The surface covered by this nanobody lay along the β-strands and an adjoining loop of ribosome hibernation promoting factor from Planctomycetota, where acidic side chains sat among hydrophobic ones. Every structure and every verdict on binding below came from prediction, not experiment.

Target sequence: MNSPMKINTIARHVELTQTIEEYVMKKAERLPRYFDRIESIEIIIDKSHHDFEIEVISYIEHGDPIVARSESQDMYACIDQCMDRAVRQLSDHKSRLQDRKHNTGS

Starting nanobody: QVQLVESGGGLVQAGGSLRLSCAASGIILRRALIAWYRQDPGKQRALVARIISPDDSEYDDSVKGRFTISRDNAKNTVHLQMNSLKPEDTAVYYCNAYRGVYGLNYWGQGTQVTVSS

The two are predicted to dock like this:
């Protein structure tokens, strides 16, 4: 049984359908698979003129927040691109922590 | 209680430089999203610069290449180095510490930057 991690979605200057909210939630729920010390996730979806802007903020236990950002005229593409970037950032962060732990004695 | 105190503003001629500082107490800046905003009279505050990861920061297009945000974790301070200043950079600059999922959104009192031509 998985404990729910706090995931908060904020919409600015755009109305989110239930389908989009569920899509975002499903994607965000997978982020802990790439780094397990995430305290919470905040997703900010905004629209400026013709572009959607999405930020995925991963608040890290005992570390700096990590922000992924994407822009696109296509909402689903924007979500996918931002989530892929968040995955990459979390995976890289995990690798950097593992490298520092192995290198402490140097 | 959390306090953010900005300093380093003032009057400078175009082409000059200023270094803004924001000292924090009651909050560890490393664990929050840290940003500088500006406010023009009658307008909402607008993002100028923000730290987005341990190794990366983002900037408004109008200040890219001229402004640099940085953080000194040992002193729990954040800075905005403002180079090649222009009259349109004139505004009140605010330090912001944000962690929305925890209901944390703190602002300093602001510091005036005035750039004369």
């Amino acid at each position: 049984m998985n404990s729910p991690m706090k995931i908060n979605t904020i919409a600015r200057h755009v109305e989110l359908t239930q389908t989009i909210e569920e899509y975002v939630m499903k994607k965000a729920e997978r982020l802990p698979r790439y780094f397990d010390r995430i305290e919470s996730i905040e997703i900010i979806i905004d629209k400026s003129h013709h572009d959607f802007e999405i930020e995925v903020i991963s608040y890290i236990e005992h570390g700096d927040p990590i922000v992924a950002r994407s822009e696109s005229q296509d909402m689903y593409a924007c979500i996918d691109q931002c989530m892929d970037r968040a995955v990459r950032q979390l995976s890289d962060h995990k690798s950097r922590l593992q490298d520092r732990k192995h290198n402490t004695g140097s | 209680q959390v306090q953010l105190v900005e300093s380093g503003g003032g009057l400078v001629q175009a082409g000059g430089s200023l270094r803004l500082s924001c000292a924090a107490s009651g909050i560890i800046l490393r664990r929050a999203l840290i940003a500088w905003y500006r406010q023009d009279p009658g307008k909402q505050r607008a993002l100028v610069a923000r730290i987005i990861s341990p190794d990366d920061s983002e900037y408004d297009d109008s200040v890219k290449g001229r402004f640099t945000i940085s953080r000194d974790n040992a002193k729990n301070t954040v800075h905005l180095q403002m180079n090649s200043l222009k009259p349109e950079d004139t505004a009140v600059y605010y330090c912001n510490a944000y962690r929305g999922v925890y209901g944390l959104n703190y602002w300093g009192q602001g510091t005036q930057v005035t750039v004369s031509s």

Numbering ran sequentially along each chain, with no antibody scheme. In the starting model, binder R30 and R71 paired with target D64, R50 with target E55, and R99 with target E39. Binder I52 lay along target V67, and binder Y98 met target E42. Each variant was built on the baseline, the best design up to that point, and compared with it.

The first variant combined R to T at position 30, R to T at position 50, I to Y at position 52 and R to P at position 99. Predicted affinity was far lower. The replaced arginines had formed salt bridges with target D64, E55 and E39, and the isoleucine had rested on target V67. Losing so much complementary charge may have been costly, but the variant could not be placed reliably on the target.

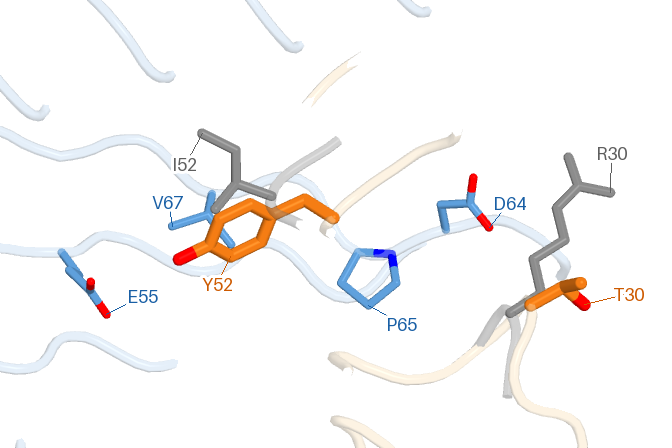
I to Y at position 52 and R to T at position 30, overlaid on the baseline pose, with old side chains gray, new ones orange and target E55, D64, P65 and V67 blue. Only one of the repeated predictions is pictured each time, with dashes for its possible hydrogen bonds; a bond that most other predictions lack is treated as absent in the text.

A to F at position 32, in CDR1, gave a predicted gain and became the baseline. The ring only grazed target P65, as alanine had. Elsewhere, binder R30 settled against target G63, while binder Y102 lost its hydrogen bond to target E39. These contacts offered no clear explanation.

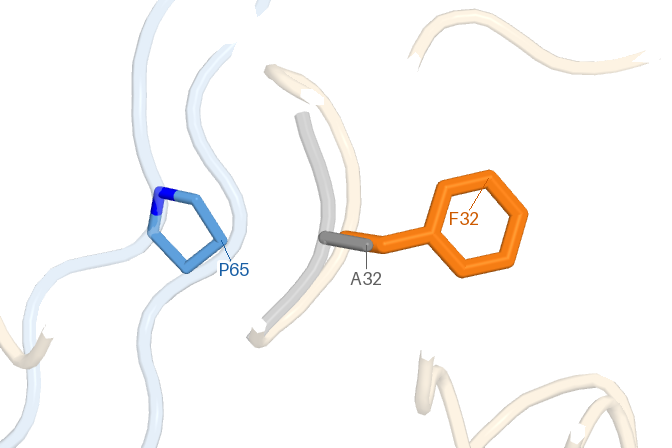
A to F at position 32, beside target P65.

Y to W at position 98, in CDR3, underperformed in silico. Tyrosine had hydrogen-bonded to target E42 and packed against both it and I44. Tryptophan kept the hydrogen bond but exchanged I44 for target I10, suggesting that the larger ring fitted this part of the sheet less well.

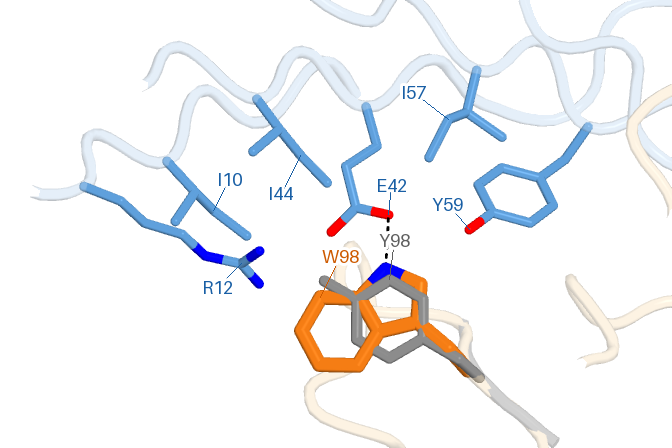
Y to W at position 98, with target I10, E42 and I44.

E to Y at position 58, in CDR2, was strongly disfavored by the calculation. The glutamate had sat near the like charge of target E55, but it had also formed a salt bridge with target R69. No dependable pose emerged with tyrosine, so that pairing may have been worth more than the repulsion cost.

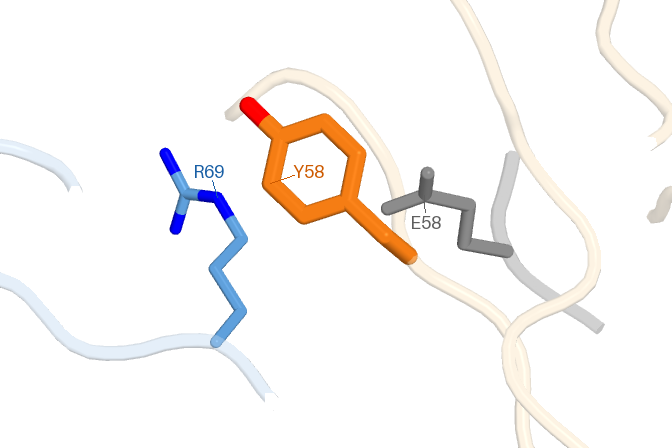
E to Y at position 58, near target R69.

With I to T at position 34, in CDR1, predicted affinity was higher, and the substitution was kept. Neither side chain touched the target consistently, but the backbone of binder G100 gained a hydrogen bond to target Y59. The smaller, more polar residue probably acted indirectly, perhaps by letting CDR3 settle differently.

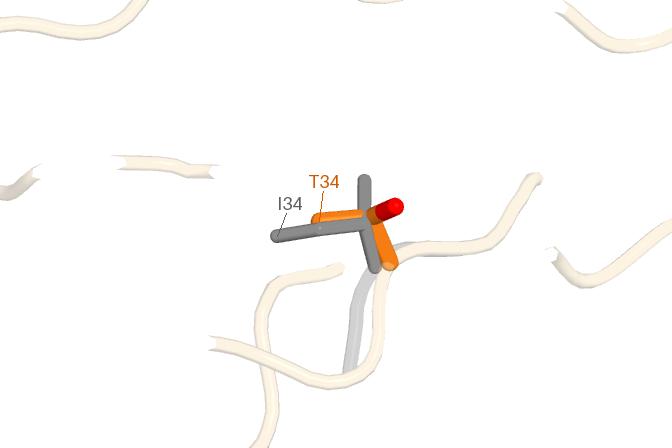
I to T at position 34, with no target residue close enough to draw.

R to Y at position 31 left predicted affinity about the same, and the baseline stood. Arginine had only brushed the target, whereas tyrosine packed on its H62 and G63. Binder Y102 regained its hydrogen bond to target E39, but binder R30 lost its packing on G63, so the changes may have offset one another.

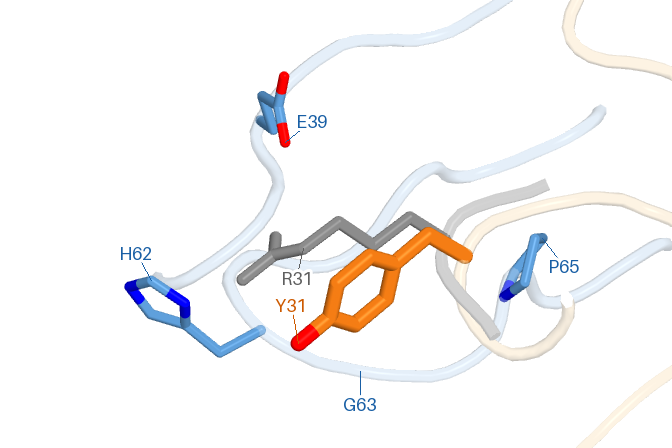
R to Y at position 31, with target E39, H62, G63 and P65.

R to N at position 30, I to A at position 52 and R to Q at position 99 together outperformed the baseline in silico and replaced it. The salt bridges from positions 30 and 99 to target D64 and E39 disappeared, as did the backbone hydrogen bond to target V67. In exchange, Q99 hydrogen-bonded to target S40 while still lying on Y59. Binder D56 paired with target R69, and binder S53 and Y102 packed on target D64 and K6. The interface seemed to have rearranged, and no single substitution could be credited.

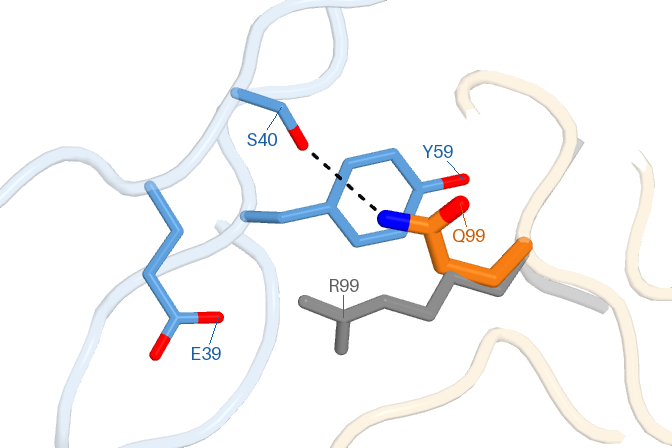
R to Q at position 99, with target E39, S40 and Y59.

The next variant carried N to Y at position 30, R to K at position 50, P to R at position 54 and Q to F at position 99. The predicted loss was large, and the binding mode was left uncertain. Phenylalanine could not have reproduced the hydrogen bond from Q99 to target S40, and lysine, though still positive, might have reached target E55 less well than arginine.

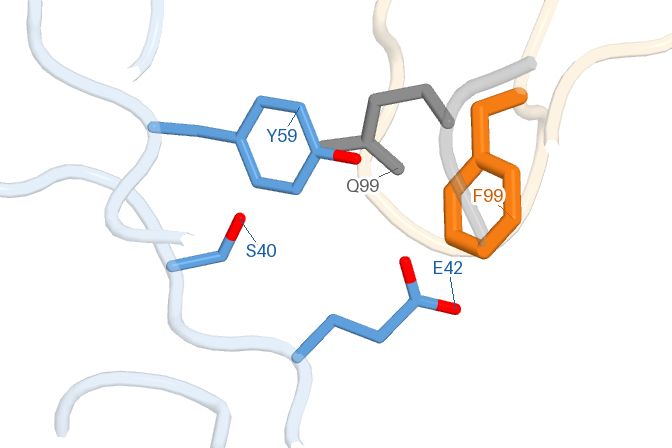
Q to F at position 99, with target S40, E42 and Y59.

A to I at position 52, S to N at position 53 and Q to R at position 99 made predicted affinity much lower. I52 recovered its packing and backbone bond with target V67, and R99 its salt bridge with target E39. However, N53 made only glancing contacts where serine had packed on target D64. The salt bridge from binder D56 to target R69 was also lost, along with a backbone bond from binder G100 to target E42. Restoring individual contacts had not improved the modelled interface as a whole.

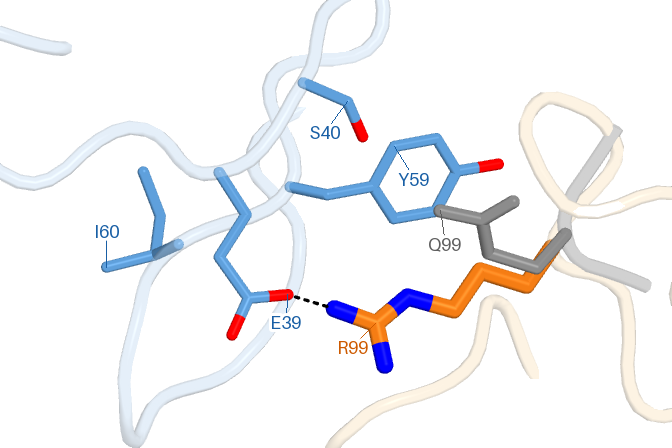
Q to R at position 99, with target E39, S40, Y59 and I60.

In CDR3, Y to L at position 98, V to A at position 101 and Y to H at position 102 underperformed badly in silico. Leucine had no hydroxyl to offer target E42 and scarcely reached it. Valine had spread over target K6, N8, S40, E42 and Y59, whereas alanine packed only on Y59. Histidine preserved the packing on K6, so the shrunken contacts at positions 98 and 101 were the likelier causes.

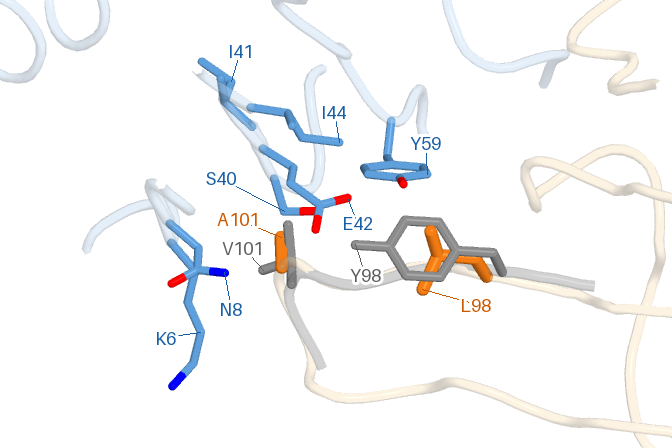
V to A at position 101 and Y to L at position 98, with target K6, S40, E42 and Y59.

Another variant joined N to T at position 30, D to S at position 56, Y to Q at position 98 and Y to H at position 102. The calculation disfavored it heavily. Position 30 stayed peripheral, but serine gave up the salt bridge to target R69, glutamine failed to engage target E42, and histidine drifted from target K6. Although polar, glutamine apparently could not stand in for a ring that both packed and hydrogen-bonded.

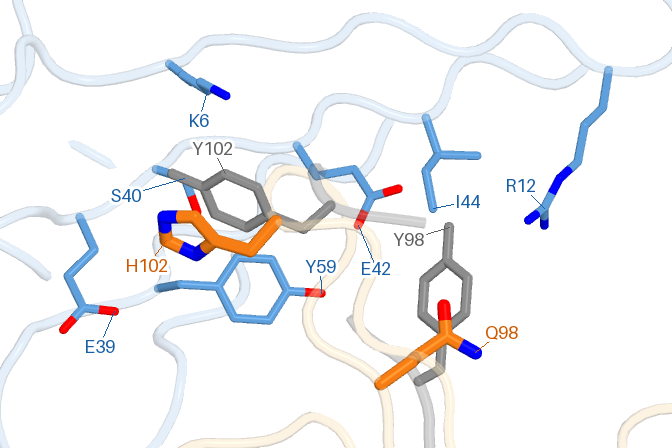
Y to Q at position 98 and Y to H at position 102, with target K6, E42 and Y59.

R to K at position 31, A to I at position 52, Q to R at position 99 and Y to D at position 102 produced a predicted gain and formed the new baseline. Unlike the loosely placed arginine, K31 made a salt bridge with target E39 and a hydrogen bond to the backbone of target E61. R99 also paired with E39, and I52 returned to target V67, while binder S53 moved onto target I66. D102 had little contact with target K6. The same I52 and R99 had accompanied N53 in a large predicted loss, so their value appeared to depend on the residues around them.

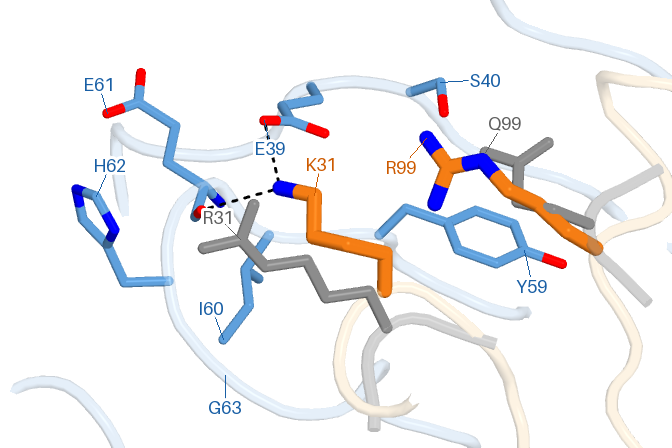
R to K at position 31 and Q to R at position 99, with target E39, Y59 and E61.

F to L at position 32, S to V at position 53, P to H at position 54 and G to H at position 100 lowered predicted affinity sharply. No trustworthy complex was obtained. In the baseline, the backbone of S53 had bonded to target P65, and that of G100 to target E42 and Y59, while P54 nestled among target I60, G63, D64, I66 and H93. Larger side chains may have prevented such close approach.

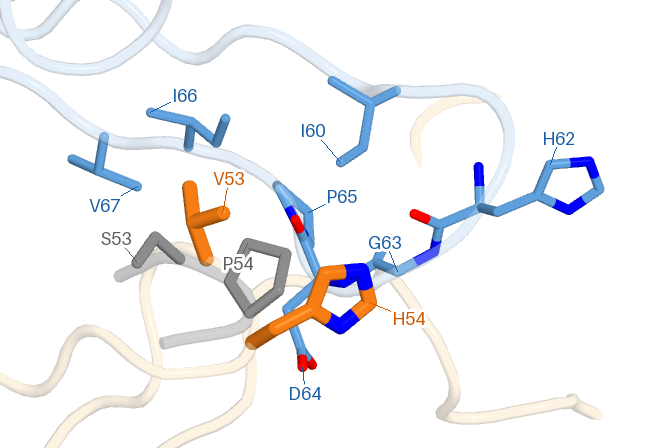
P to H at position 54 and S to V at position 53, overlaid on the baseline pose, with target I60, D64, P65 and I66.

K to A at position 31, T to N at position 34, R to K at position 50 and S to F at position 53 brought a large predicted loss. Alanine removed a charge that had faced target E39, lysine altered the partner of target E55, and phenylalanine added bulk beside target I66. With the pose unresolved, their effects could not be separated.

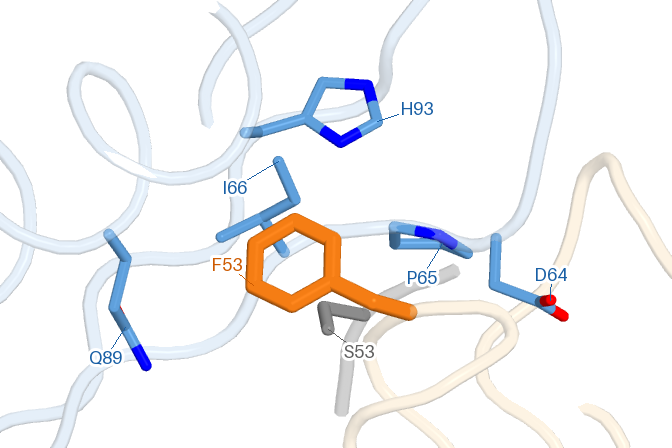
S to F at position 53, overlaid on the baseline pose, with target P65, I66 and H93.

P to L at position 54, on its own, was disfavored by the calculation. Leucine lost the snug fit among target I60, G63, D64, I66 and H93, and merely skimmed target D64 and R100. Hydrophobicity alone was evidently insufficient. Proline's compact ring, or its restraint of the CDR2 backbone, probably suited this hollow.

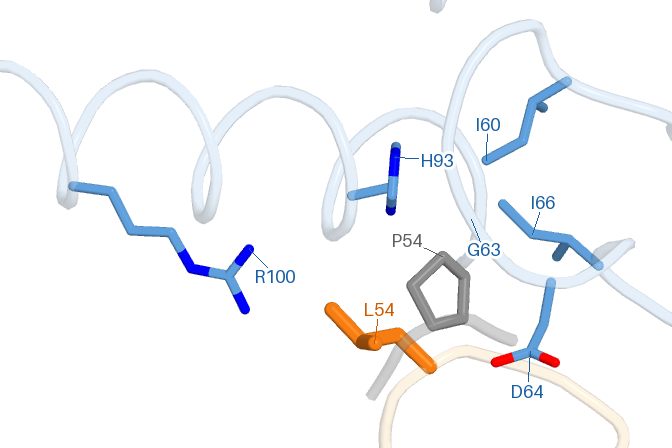
P to L at position 54, with target I60, D64, I66, H93 and R100.

With F to L at position 32, S to L at position 53, P to K at position 54 and Y to H at position 98, predicted affinity fell steeply. The model gave no credible placement. The variant had disturbed both the CDR2 turn against target I66 and the tyrosine on target E42 and I44, either of which might have been responsible.

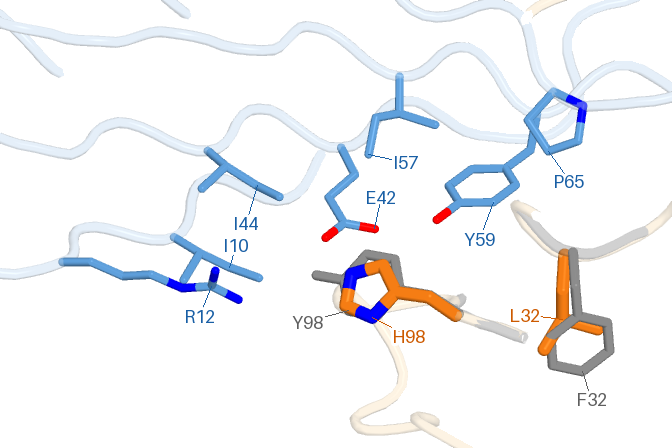
Y to H at position 98 and F to L at position 32, overlaid on the baseline pose, with target E42, I44 and P65.

I to N at position 51, S to R at position 53 and Y to R at position 98 underperformed in silico. N51 loosened the packing on target D64. R53 hydrogen-bonded to target Q89 and the V67 backbone, but the backbone bond to P65 was gone, and binder P54 slipped off target I60 and I66. R98 formed a salt bridge with target E42, yet abandoned I44 and approached the like charge of target R12. The new polar contacts seemingly did not repay the lost packing.

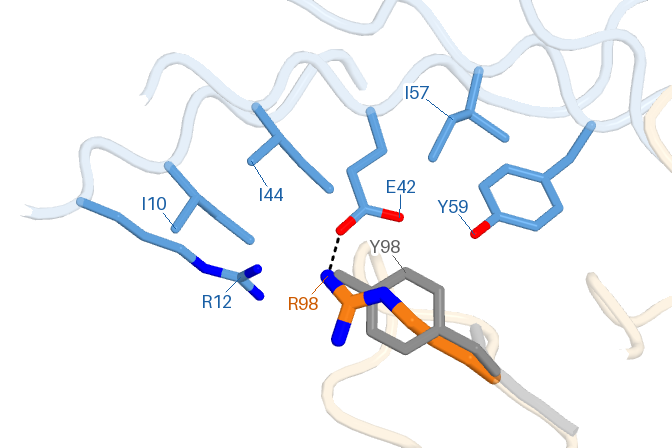
Y to R at position 98, with target R12, E42 and I44.

T to L at position 34, S to N at position 53 and Y to W at position 98 gave a predicted loss. L34 made no lasting target contact. N53 bonded to the backbone of target V67, while the backbone bonds from binder positions 52 and 53 to target V67 and P65 vanished. Tryptophan covered target I10, E42 and I44 but lacked the hydrogen bond to E42. A shifted CDR2 and a poorer match at position 98 could both have contributed.

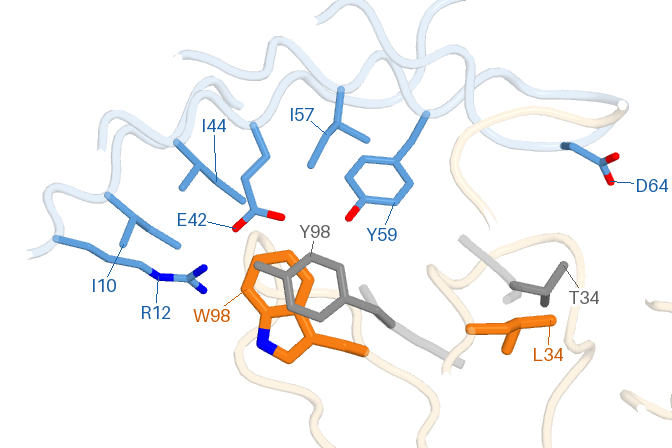
Y to W at position 98 and T to L at position 34, with target I10, E42, I44 and D64.

The best design overall was therefore the baseline that introduced K31 and D102. It differed from the start by N30, K31, F32, T34 and D102, its interface was modelled with confidence, and its predicted affinity was far higher.

Final nanobody: QVQLVESGGGLVQAGGSLRLSCAASGIILNKFLTAWYRQDPGKQRALVARIISPDDSEYDDSVKGRFTISRDNAKNTVHLQMNSLKPEDTAVYYCNAYRGVDGLNYWGQGTQVTVSS

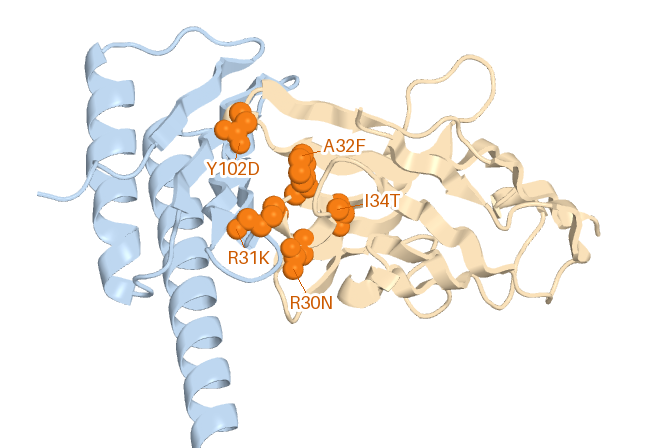
The final complex, with the target pale blue, the binder pale orange and side chains that differ from the start as orange spheres.

Taken together, the predictions favored a binder that lay close along the target's strands and met their acidic residues with positive charge. Binder K31 and R99 faced target E39, R50 faced E55, and R71 faced D64, while binder D55 answered target R96. In CDR2, the preferred arrangement had hydrophobic I52 on target V67, a small serine at position 53 bonded to the P65 backbone, and proline at position 54 against target I60, I66 and H93. In CDR3, it had tyrosine at position 98 to pack and hydrogen-bond at target E42, glycine at position 100 for close backbone contact, and valine at position 101 over target S40, E42 and Y59. F32 and T34 were each favored despite little direct contact.

The calculations argued against replacing binder Y98, P54 or E58, each of which gave a predicted loss when changed alone. Larger residues at position 53 and replacements of R50 were also disfavored, though only ever in combination with other substitutions.